Researcher: The target is the iron donor protein CyaY from Porticoccus, with this sequence: MTEIGFTQLADELMLSVEDAIEGSGLDIDYESTGGVLTLTIEAENSKVIVSRQRAMSQVWLAARSGGFYLDHHDQNWRCTTTGETFEALLNRVCREQGAGEQEVFERSNG

The starting nanobody, numbered sequentially along its chain, is: QVQLVESGGGLVQPGRSLRLSCAASGYKFAIFYAAWYRQAPGKQRELVASIYSEDYPYYADSVKGRFTISRDNGKNTVYLQMNSLKPEDTAVYYCNVNGTPYWGQGTQVTVSS

Modelled complex:
């Protein structure tokens, strides 16, 4: 993957997280600085971090359960160790960290 | 701008111990996630140990029982205590805090006679 192609795809993914949070109605704040998107799940004041790792052409997600690297293949971002899509992984870690039963991405179509 | 500085590596004999340190300068937030990774020549960088808050440590199977990740309360410093070192632990060790995309130069650990 070219560096320009990676940056565009990773930026689109990170914007989709913001859009999904806005559409979900969940009490999750987000802050984006320097290629790092920090989510704060207000119920527990817990953090989830999404970052661009340009040198490795990967998106990284850090959460209470661990650190995860995602590669882009066939229009999807997938975790290299668990096989989860980015959306499934984010939904899972947010639920584990206080977001409750509602999912960030399931309702993002609204 | 965040900068990570790893230290404490060296050349040691099998069975010995090393303590790695990582200082995160310029970082304005509390560390809620810290990890140590390692990379041997020609291999992918692999997770060695991580800790979320002070309560959720994780260790790779190859180091479990020998390595301990820790950090000081209220400080931007992360440690890796490495006991019973083996030749297969030879690698450059890198730390990471809170998922930042910035990596330091790492610290070399070489376990050999």
């Amino acid at each position: 993957m070219t560096e320009i192609g990676f940056t565009q795809l990773a930026d689109e993914l990170m914007l989709s997280v913001e859009d999904a949070i806005e559409g979900s109605g969940l009490d999750i704040d987000y802050e984006s600085t320097g290629g790092v998107l920090t989510l704060t799940i207000e119920a527990e004041n817990s953090k989830v971090i999404v970052s661009r790792q340009r040198a490795m052409s990967q998106v990284w997600l850090a959460a209470r359960s661990g650190g995860f690297y995602l590669d882009h293949h066939d229009q999807n971002w997938r975790c290299t160790t668990t096989g989860e899509t980015f959306e499934a992984l984010l939904n899972r870690v947010c639920r584990e960290q206080g977001a409750g039963e509602q999912e960030v991405f399931e309702r993002s179509n609204g | 701008q965040v900068q990570l500085v790893e230290s404490g590596g060296g050349l040691v004999q099998p069975g010995r111990s090393l303590r790695l340190s990582c200082a995160a300068s310029g970082y304005k937030f509390a560390i809620f996630y810290a990890a140590w990774y390692r990379q041997a020549p020609g291999k992918q960088r692999e997770l060695v140990a991580s800790i979320y808050s002070e309560d959720y440590p994780y260790y790779a199977d190859s180091v479990k029982g020998r390595f301990t990740i820790s950090r000081d309360n209220g400080k931007n410093t992360v440690y890796l205590q490495m006991n019973s070192l083996k030749p297969e632990d030879t690698a450059v060790y890198y730390c990471n805090v809170n998922g930042t995309p910035y990596w330091g130069q790492g610290t070399q650990v070489t376990v050999s006679s």

Modeller: Every structure and binding effect we discuss is computed, and none is measured.

Researcher: What does P57I, in the binder's CDR2, do?

Modeller: It scores below the starting sequence, which remains the parent sequence. Pro57 has no consistent contact with the target, yet with isoleucine the model cannot place the binder reliably. Contacts don't explain this, though proline's rigid ring may help shape the loop.

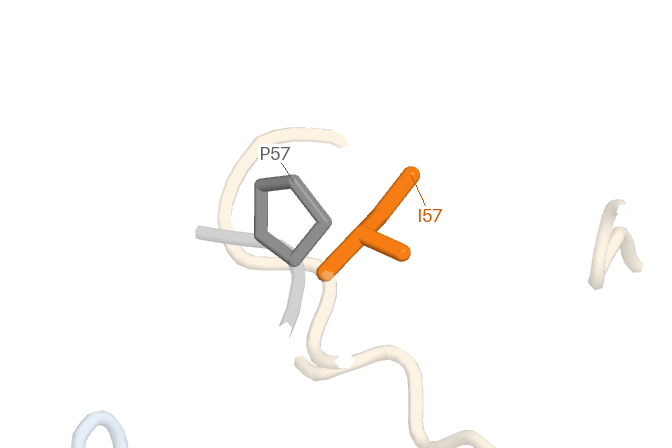
The P57I site, with no target residue near enough to draw; close-ups show old side chains in gray, new ones in orange and target residues in blue. Only one of the repeated predictions is pictured each time, with dashes for its possible hydrogen bonds; the description keeps to bonds found in a majority of the models.

Researcher: And Y52Q, in the same loop?

Modeller: Predicted binding is weaker. Tyr52 rests against the target's Ala63 and Arg64, while the glutamine variant finds no dependable pose. Glutamine can still form hydrogen bonds, so the missing ingredient is probably the broad ring.

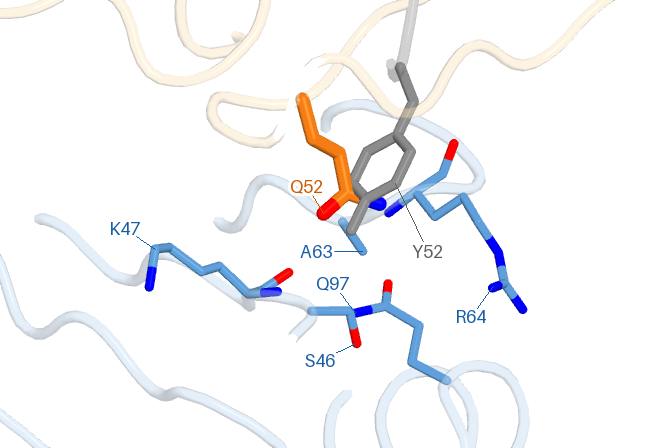
Y52Q beside target Ser46, Lys47, Ala63, Arg64 and Gln97.

Researcher: What about F32L and Y33R together, in CDR1?

Modeller: The pair is predicted to destabilize the complex. Phe32 lies against target Lys47 and Ile49. Tyr33 covers target Ala62 and Gly66 and hydrogen-bonds to the backbone of Gly67. With both rings replaced, the binder's placement becomes uncertain. Leucine offers less surface and arginine brings charge to an uncharged patch, but either edit could be responsible.

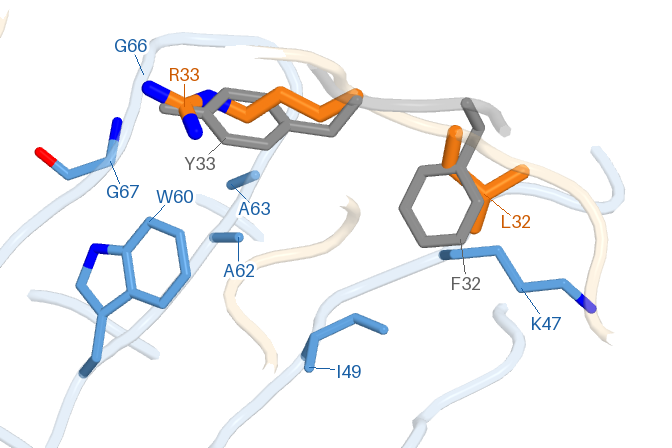
F32L and Y33R overlaid on the parent sequence's pose, with target Lys47, Ile49, Ala62, Gly66 and Gly67.

Researcher: How does Y56E, in CDR2, fare?

Modeller: By the model, this variant is less likely to bind. Tyr56 leans on target Arg64. Glutamate could in principle pair with that arginine, but no convincing complex emerges. This suggests that a flat ring against the arginine is worth more here than an opposite charge.

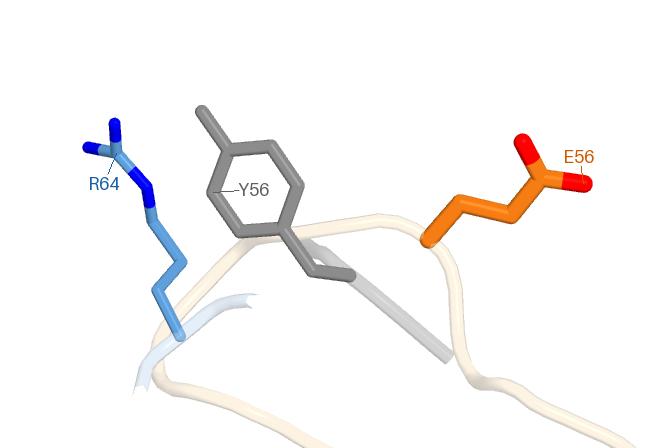
Y56E overlaid on the parent sequence's pose, next to target Arg64.

Researcher: What happens with S53D in CDR2 plus P101E in CDR3?

Modeller: Predicted binding is stronger, and both edits enter the parent sequence. Binder position 53 makes no lasting contact before or after. Pro101 only grazes the target, whereas Glu101 lies along target Arg52 and Arg54, forms salt bridges with both and hydrogen-bonds to the Arg54 backbone. An acid meeting this basic patch is the likelier source of the gain, although this variant doesn't separate the edits.

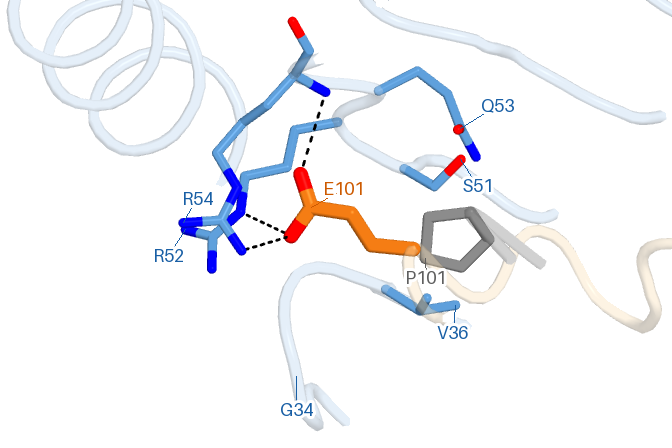
P101E among target Gly34, Val36, Arg52, Gln53 and Arg54.

Researcher: And N96D, at the start of CDR3?

Modeller: It is predicted to weaken binding. Asn96 just brushes target Gln53, and with aspartate there is no trustworthy pose. The side chains are almost the same size, so the new charge or the loss of the amide's hydrogen-bond donor may be the trouble.

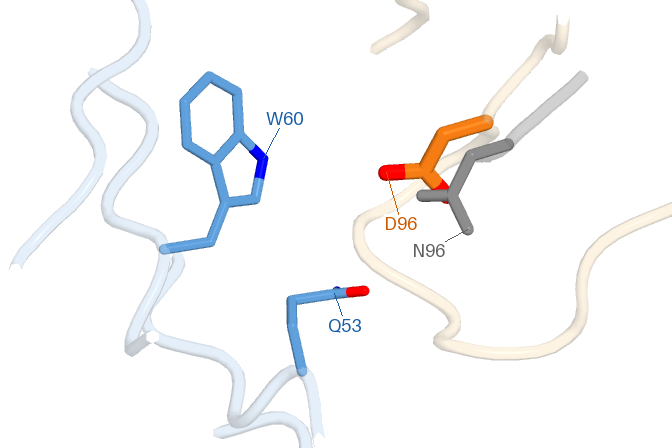
N96D near target Gln53 and Trp60.

Researcher: What does G99N do, further along CDR3?

Modeller: It scores above the parent sequence and is carried forward. Asn99 keeps glycine's backbone hydrogen bonds to target Ser51 and Gln53 and adds packing against target Trp60. Elsewhere, binder Tyr33 regains its bond to the target's Gly67 backbone, binder Tyr52 bonds to target Gln97, and binder Thr100 meets target Val36. The side chain plausibly fills space beside the tryptophan and steadies a flexible loop.

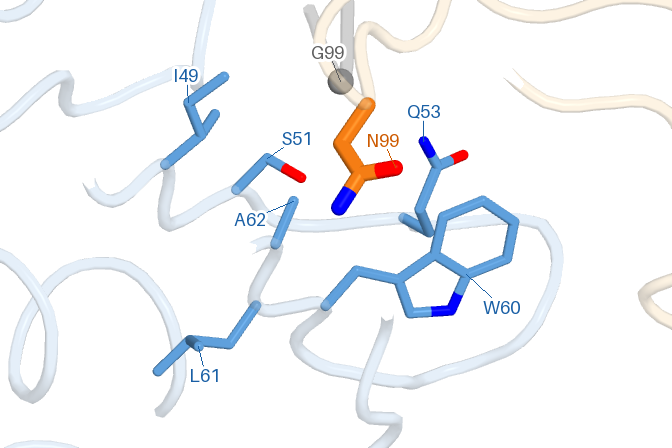
G99N with target Ile49, Ser51, Gln53 and Trp60.

Researcher: What if E101K reverses the charge at that CDR3 position?

Modeller: The edit is predicted to destabilize the complex. In the parent sequence, Glu101 sits against target Arg52, Gln53 and Arg54, holding Arg54 through a salt bridge and a hydrogen bond to its backbone. With lysine the binder adopts a different pose, and Lys101 merely skims target Thr81. Repulsion from the arginines is a reasonable explanation.

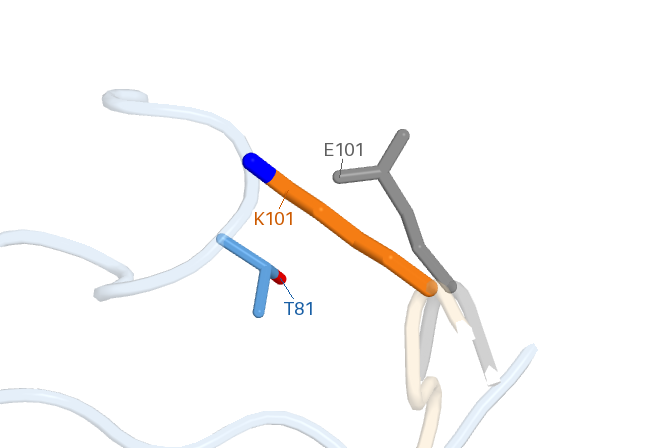
E101K near target Thr81, with the earlier binder overlaid on the variant's pose.

Researcher: How about F29Y in CDR1 with Y56F in CDR2?

Modeller: Predicted binding is about the same, so the parent sequence stands. Phe29 lightly touches target Glu31 and Thr33, and Tyr29 settles against Thr33. Phe56 meets target Arg64 just as tyrosine does. Binder Tyr33 loses its bond to the target's Gly67 backbone. These changes may each be minor, or they may cancel.

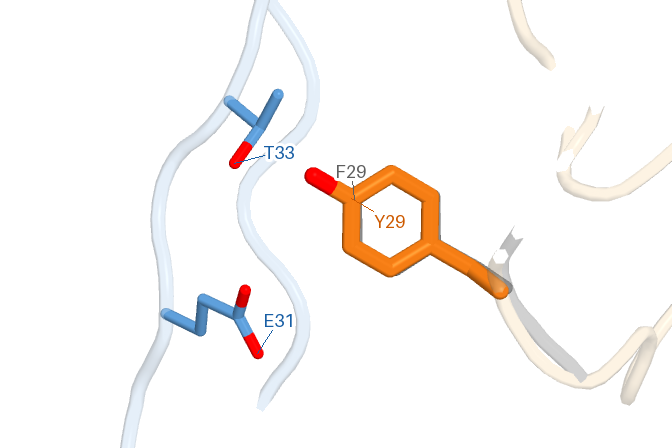
F29Y beside target Glu31 and Thr33.

Researcher: What comes of E54D, in CDR2?

Modeller: It is predicted to strengthen binding and joins the parent sequence. Neither Glu54 nor Asp54 holds a steady contact with the target, and binder Thr100 loses its packing on target Val36, so the contacts don't account for the gain. The shorter acid might favor a useful loop shape, but that is conjecture.

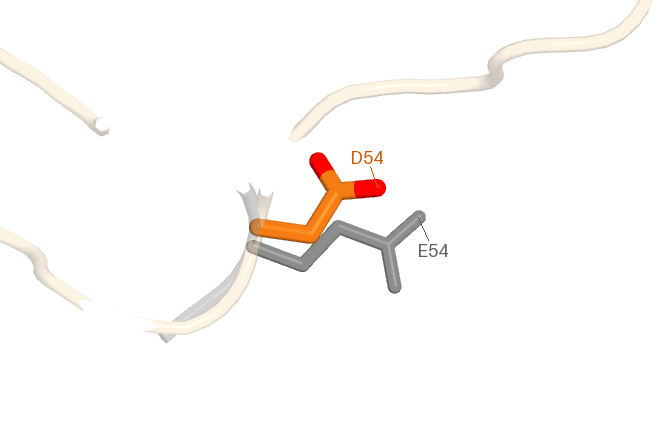
The E54D site, with no target residue close enough to draw.

Researcher: And Y52V, nearby in CDR2?

Modeller: That scores far below the parent sequence. Tyr52 now nestles against target Lys47, Ala63 and Arg64, with hydrogen bonds to the Lys47 backbone and to Gln97. Valine retains only the Arg64 contact. Other contacts shuffle: binder Tyr58 reaches target Gly66, for instance, while binder Asn98 leaves target Ile49. Taken with the glutamine variant, this suggests the site needs tyrosine's combination of a large ring and a polar tip.

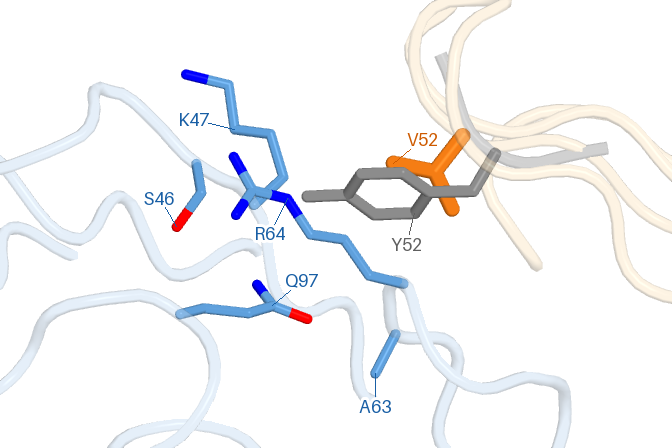
Y52V with target Ser46, Lys47, Ala63, Arg64 and Gln97.

Researcher: What does Y56F do on its own?

Modeller: It scores level with the parent sequence and isn't adopted. Either ring lies against target Arg64, so the hydroxyl at binder position 56 appears dispensable.

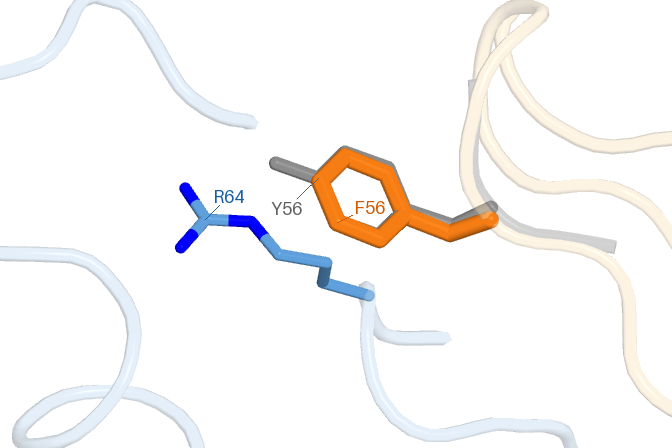
Y56F next to target Arg64.

Researcher: And N99T, in CDR3?

Modeller: Predicted binding is essentially unchanged, and Asn99 stays. Threonine preserves the backbone bonds to target Ser51 and Gln53 and the contact with Trp60. It adds a hydrogen bond to Ser51, and binder Thr100 returns to target Val36, with no net benefit. Either small polar side chain seems able to do the job.

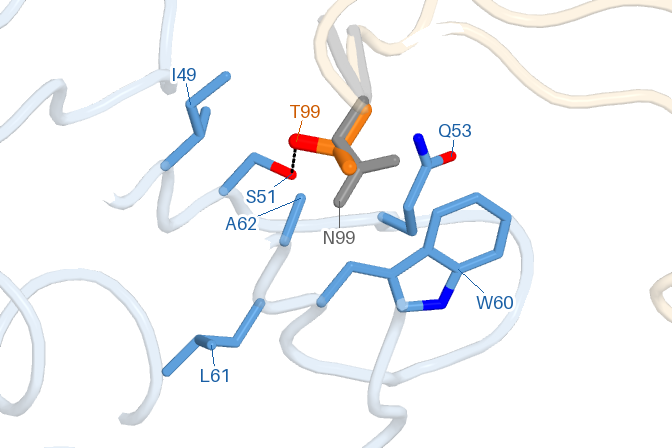
N99T among target Ile49, Ser51, Gln53 and Trp60.

Researcher: How does Y56R, in CDR2, compare?

Modeller: Predicted binding is much weaker. Arg56 still touches target Arg64, but this puts positive charges side by side. Despite some new contacts elsewhere, binder Tyr33, Tyr37 and Tyr52 lose their hydrogen bonds to target Gly67, Tyr69 and Lys47, respectively. Repulsion probably contributes. Since glutamate also does poorly and phenylalanine is tolerated, the broader preference seems to be for an uncharged aromatic ring.

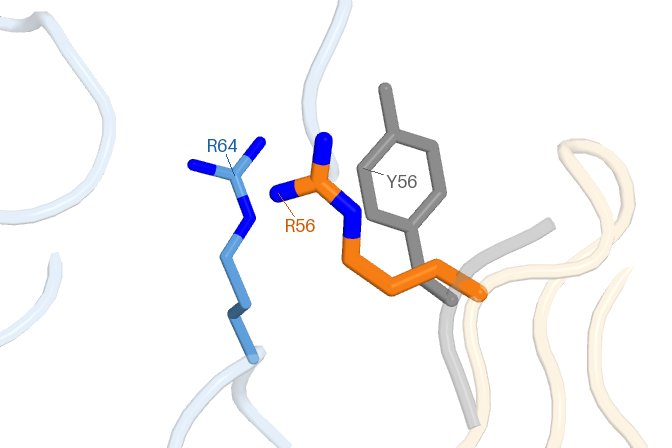
Y56R beside target Arg64, with the earlier binder overlaid on the variant's pose.

Researcher: What about N98D, in CDR3?

Modeller: The model makes this variant less likely to bind. Asn98 rests on target Ile49, while Asp98 makes only glancing contact with Ile49 and Val36 of the target. Binder Tyr33 also loses its bond to target Gly67. A carboxylate is costly to withdraw from water, which may make it a poor neighbor for these nonpolar side chains.

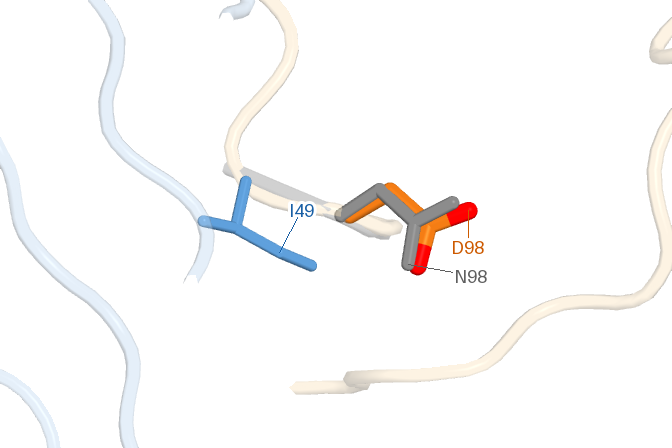
N98D next to target Ile49.

Researcher: And N96R, in the same loop?

Modeller: It is predicted to destabilize the complex severely. Asn96 has only faint contact with target Trp60 at this stage, yet the arginine variant cannot be placed with confidence. That faint contact hardly explains so large a loss. With aspartate also disfavored, the site may tolerate charge poorly, and arginine adds bulk too.

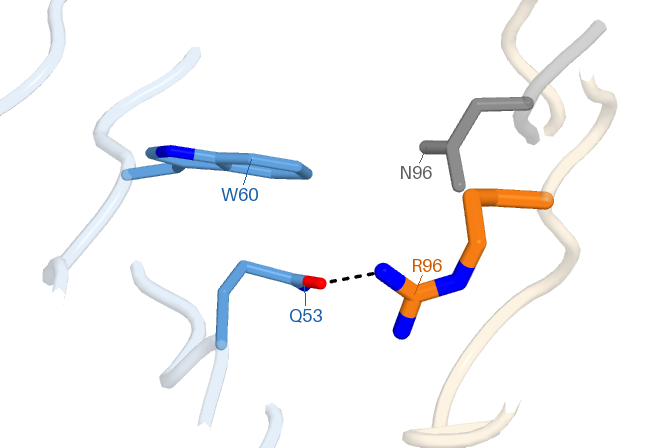
N96R near target Gln53 and Trp60.

Researcher: What does E101Y do in CDR3?

Modeller: It scores far below the parent sequence. Glu101 fits along target Arg52, Gln53 and Arg54, and with tyrosine no reliable pose remains. A bulky neutral ring cannot replace the salt bridge to Arg64. Together with the lysine result, this supports a need for the acid.

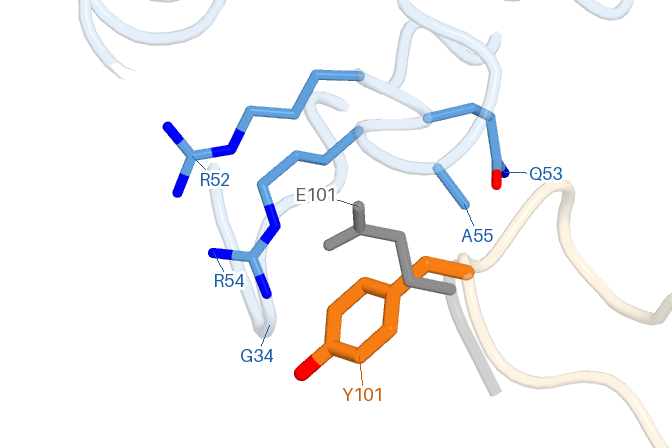
E101Y with target Gly34, Arg52, Gln53, Arg54 and Ala55.

Researcher: What happens when Y56F in CDR2 is combined with N99G in CDR3?

Modeller: The pair is predicted to weaken binding greatly. Phe56 keeps its contact with target Arg64. Gly99 retains the backbone bond to target Ser51 but loses Gln53 and Trp60. Binder Tyr33 loses its bond to target Gly67 and binder Asn98 leaves target Ile49, although binder Glu101 gains a salt bridge to target Arg52. Because Y56F alone is neutral, the return to glycine is the probable cause.

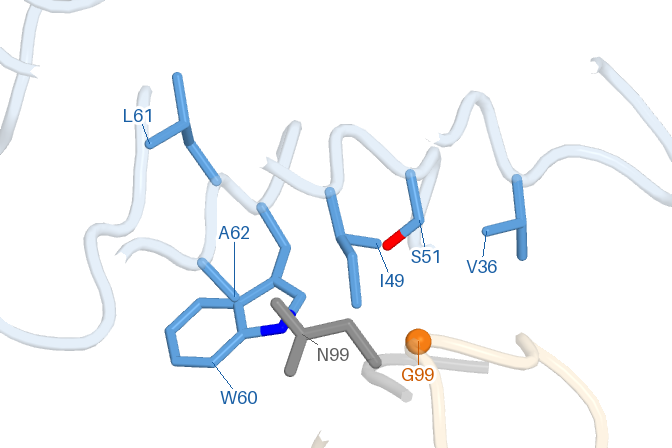
N99G among target Val36, Ile49, Ser51 and Trp60.

Researcher: And F29N with I31F, both in CDR1?

Modeller: This variant scores below the parent sequence. Neither position has a persistent target contact in either design, and the drop comes despite a new salt bridge from binder Glu101 to target Arg52. The contacts leave it unexplained, and neither edit can be singled out.

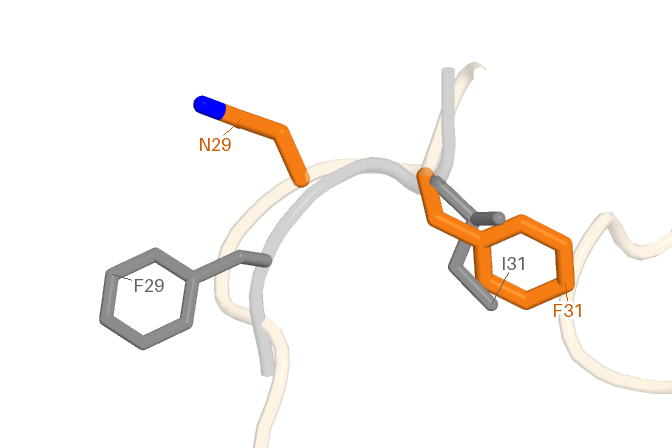
The F29N and I31F sites, with no target residue near enough to draw.

Researcher: Which design comes out best overall?

Modeller: The one carrying S53D, E54D, G99N and P101E. Its predicted binding is far stronger than the starting nanobody's, and its interface is modelled with confidence. Its sequence is: QVQLVESGGGLVQPGRSLRLSCAASGYKFAIFYAAWYRQAPGKQRELVASIYDDDYPYYADSVKGRFTISRDNGKNTVYLQMNSLKPEDTAVYYCNVNNTEYWGQGTQVTVSS

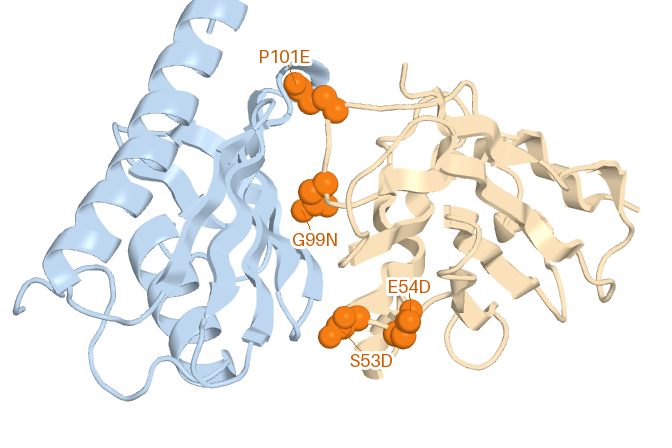
The whole final complex, with the target pale blue, the binder pale orange and the side chains from S53D, E54D, G99N and P101E as orange spheres.

Researcher: So what does this target want from a binder?

Modeller: In CDR3, the predictions favor glutamate at 101, facing the target's Arg52 and Arg54. Binder position 99 does best with a small side chain, asparagine or threonine, that reaches target Trp60 while its backbone bonds to target Ser51 and Gln53. Neutral asparagines are preferred at binder positions 96 and 98.

In the other loops, they favor aromatic rings: tyrosine at 52 against target Lys47, Ala63 and Arg64, and tyrosine or phenylalanine at 56 against Arg64. Binder Phe32 and Tyr33 look worth keeping, though they are only changed together. The framework's Tyr37 and Trp103 also rest on target Trp60, but no variant tests them. Away from direct contact, the model prefers binder Asp54 and Pro57 for unclear reasons, and the contribution of Asp53 is unknown.

The predictions argue against giving up the binder's rings at 52 and 56, placing charge at 56 or 96, putting aspartate at 98, leaving glycine at 99, or trading the acid at 101 for lysine or tyrosine.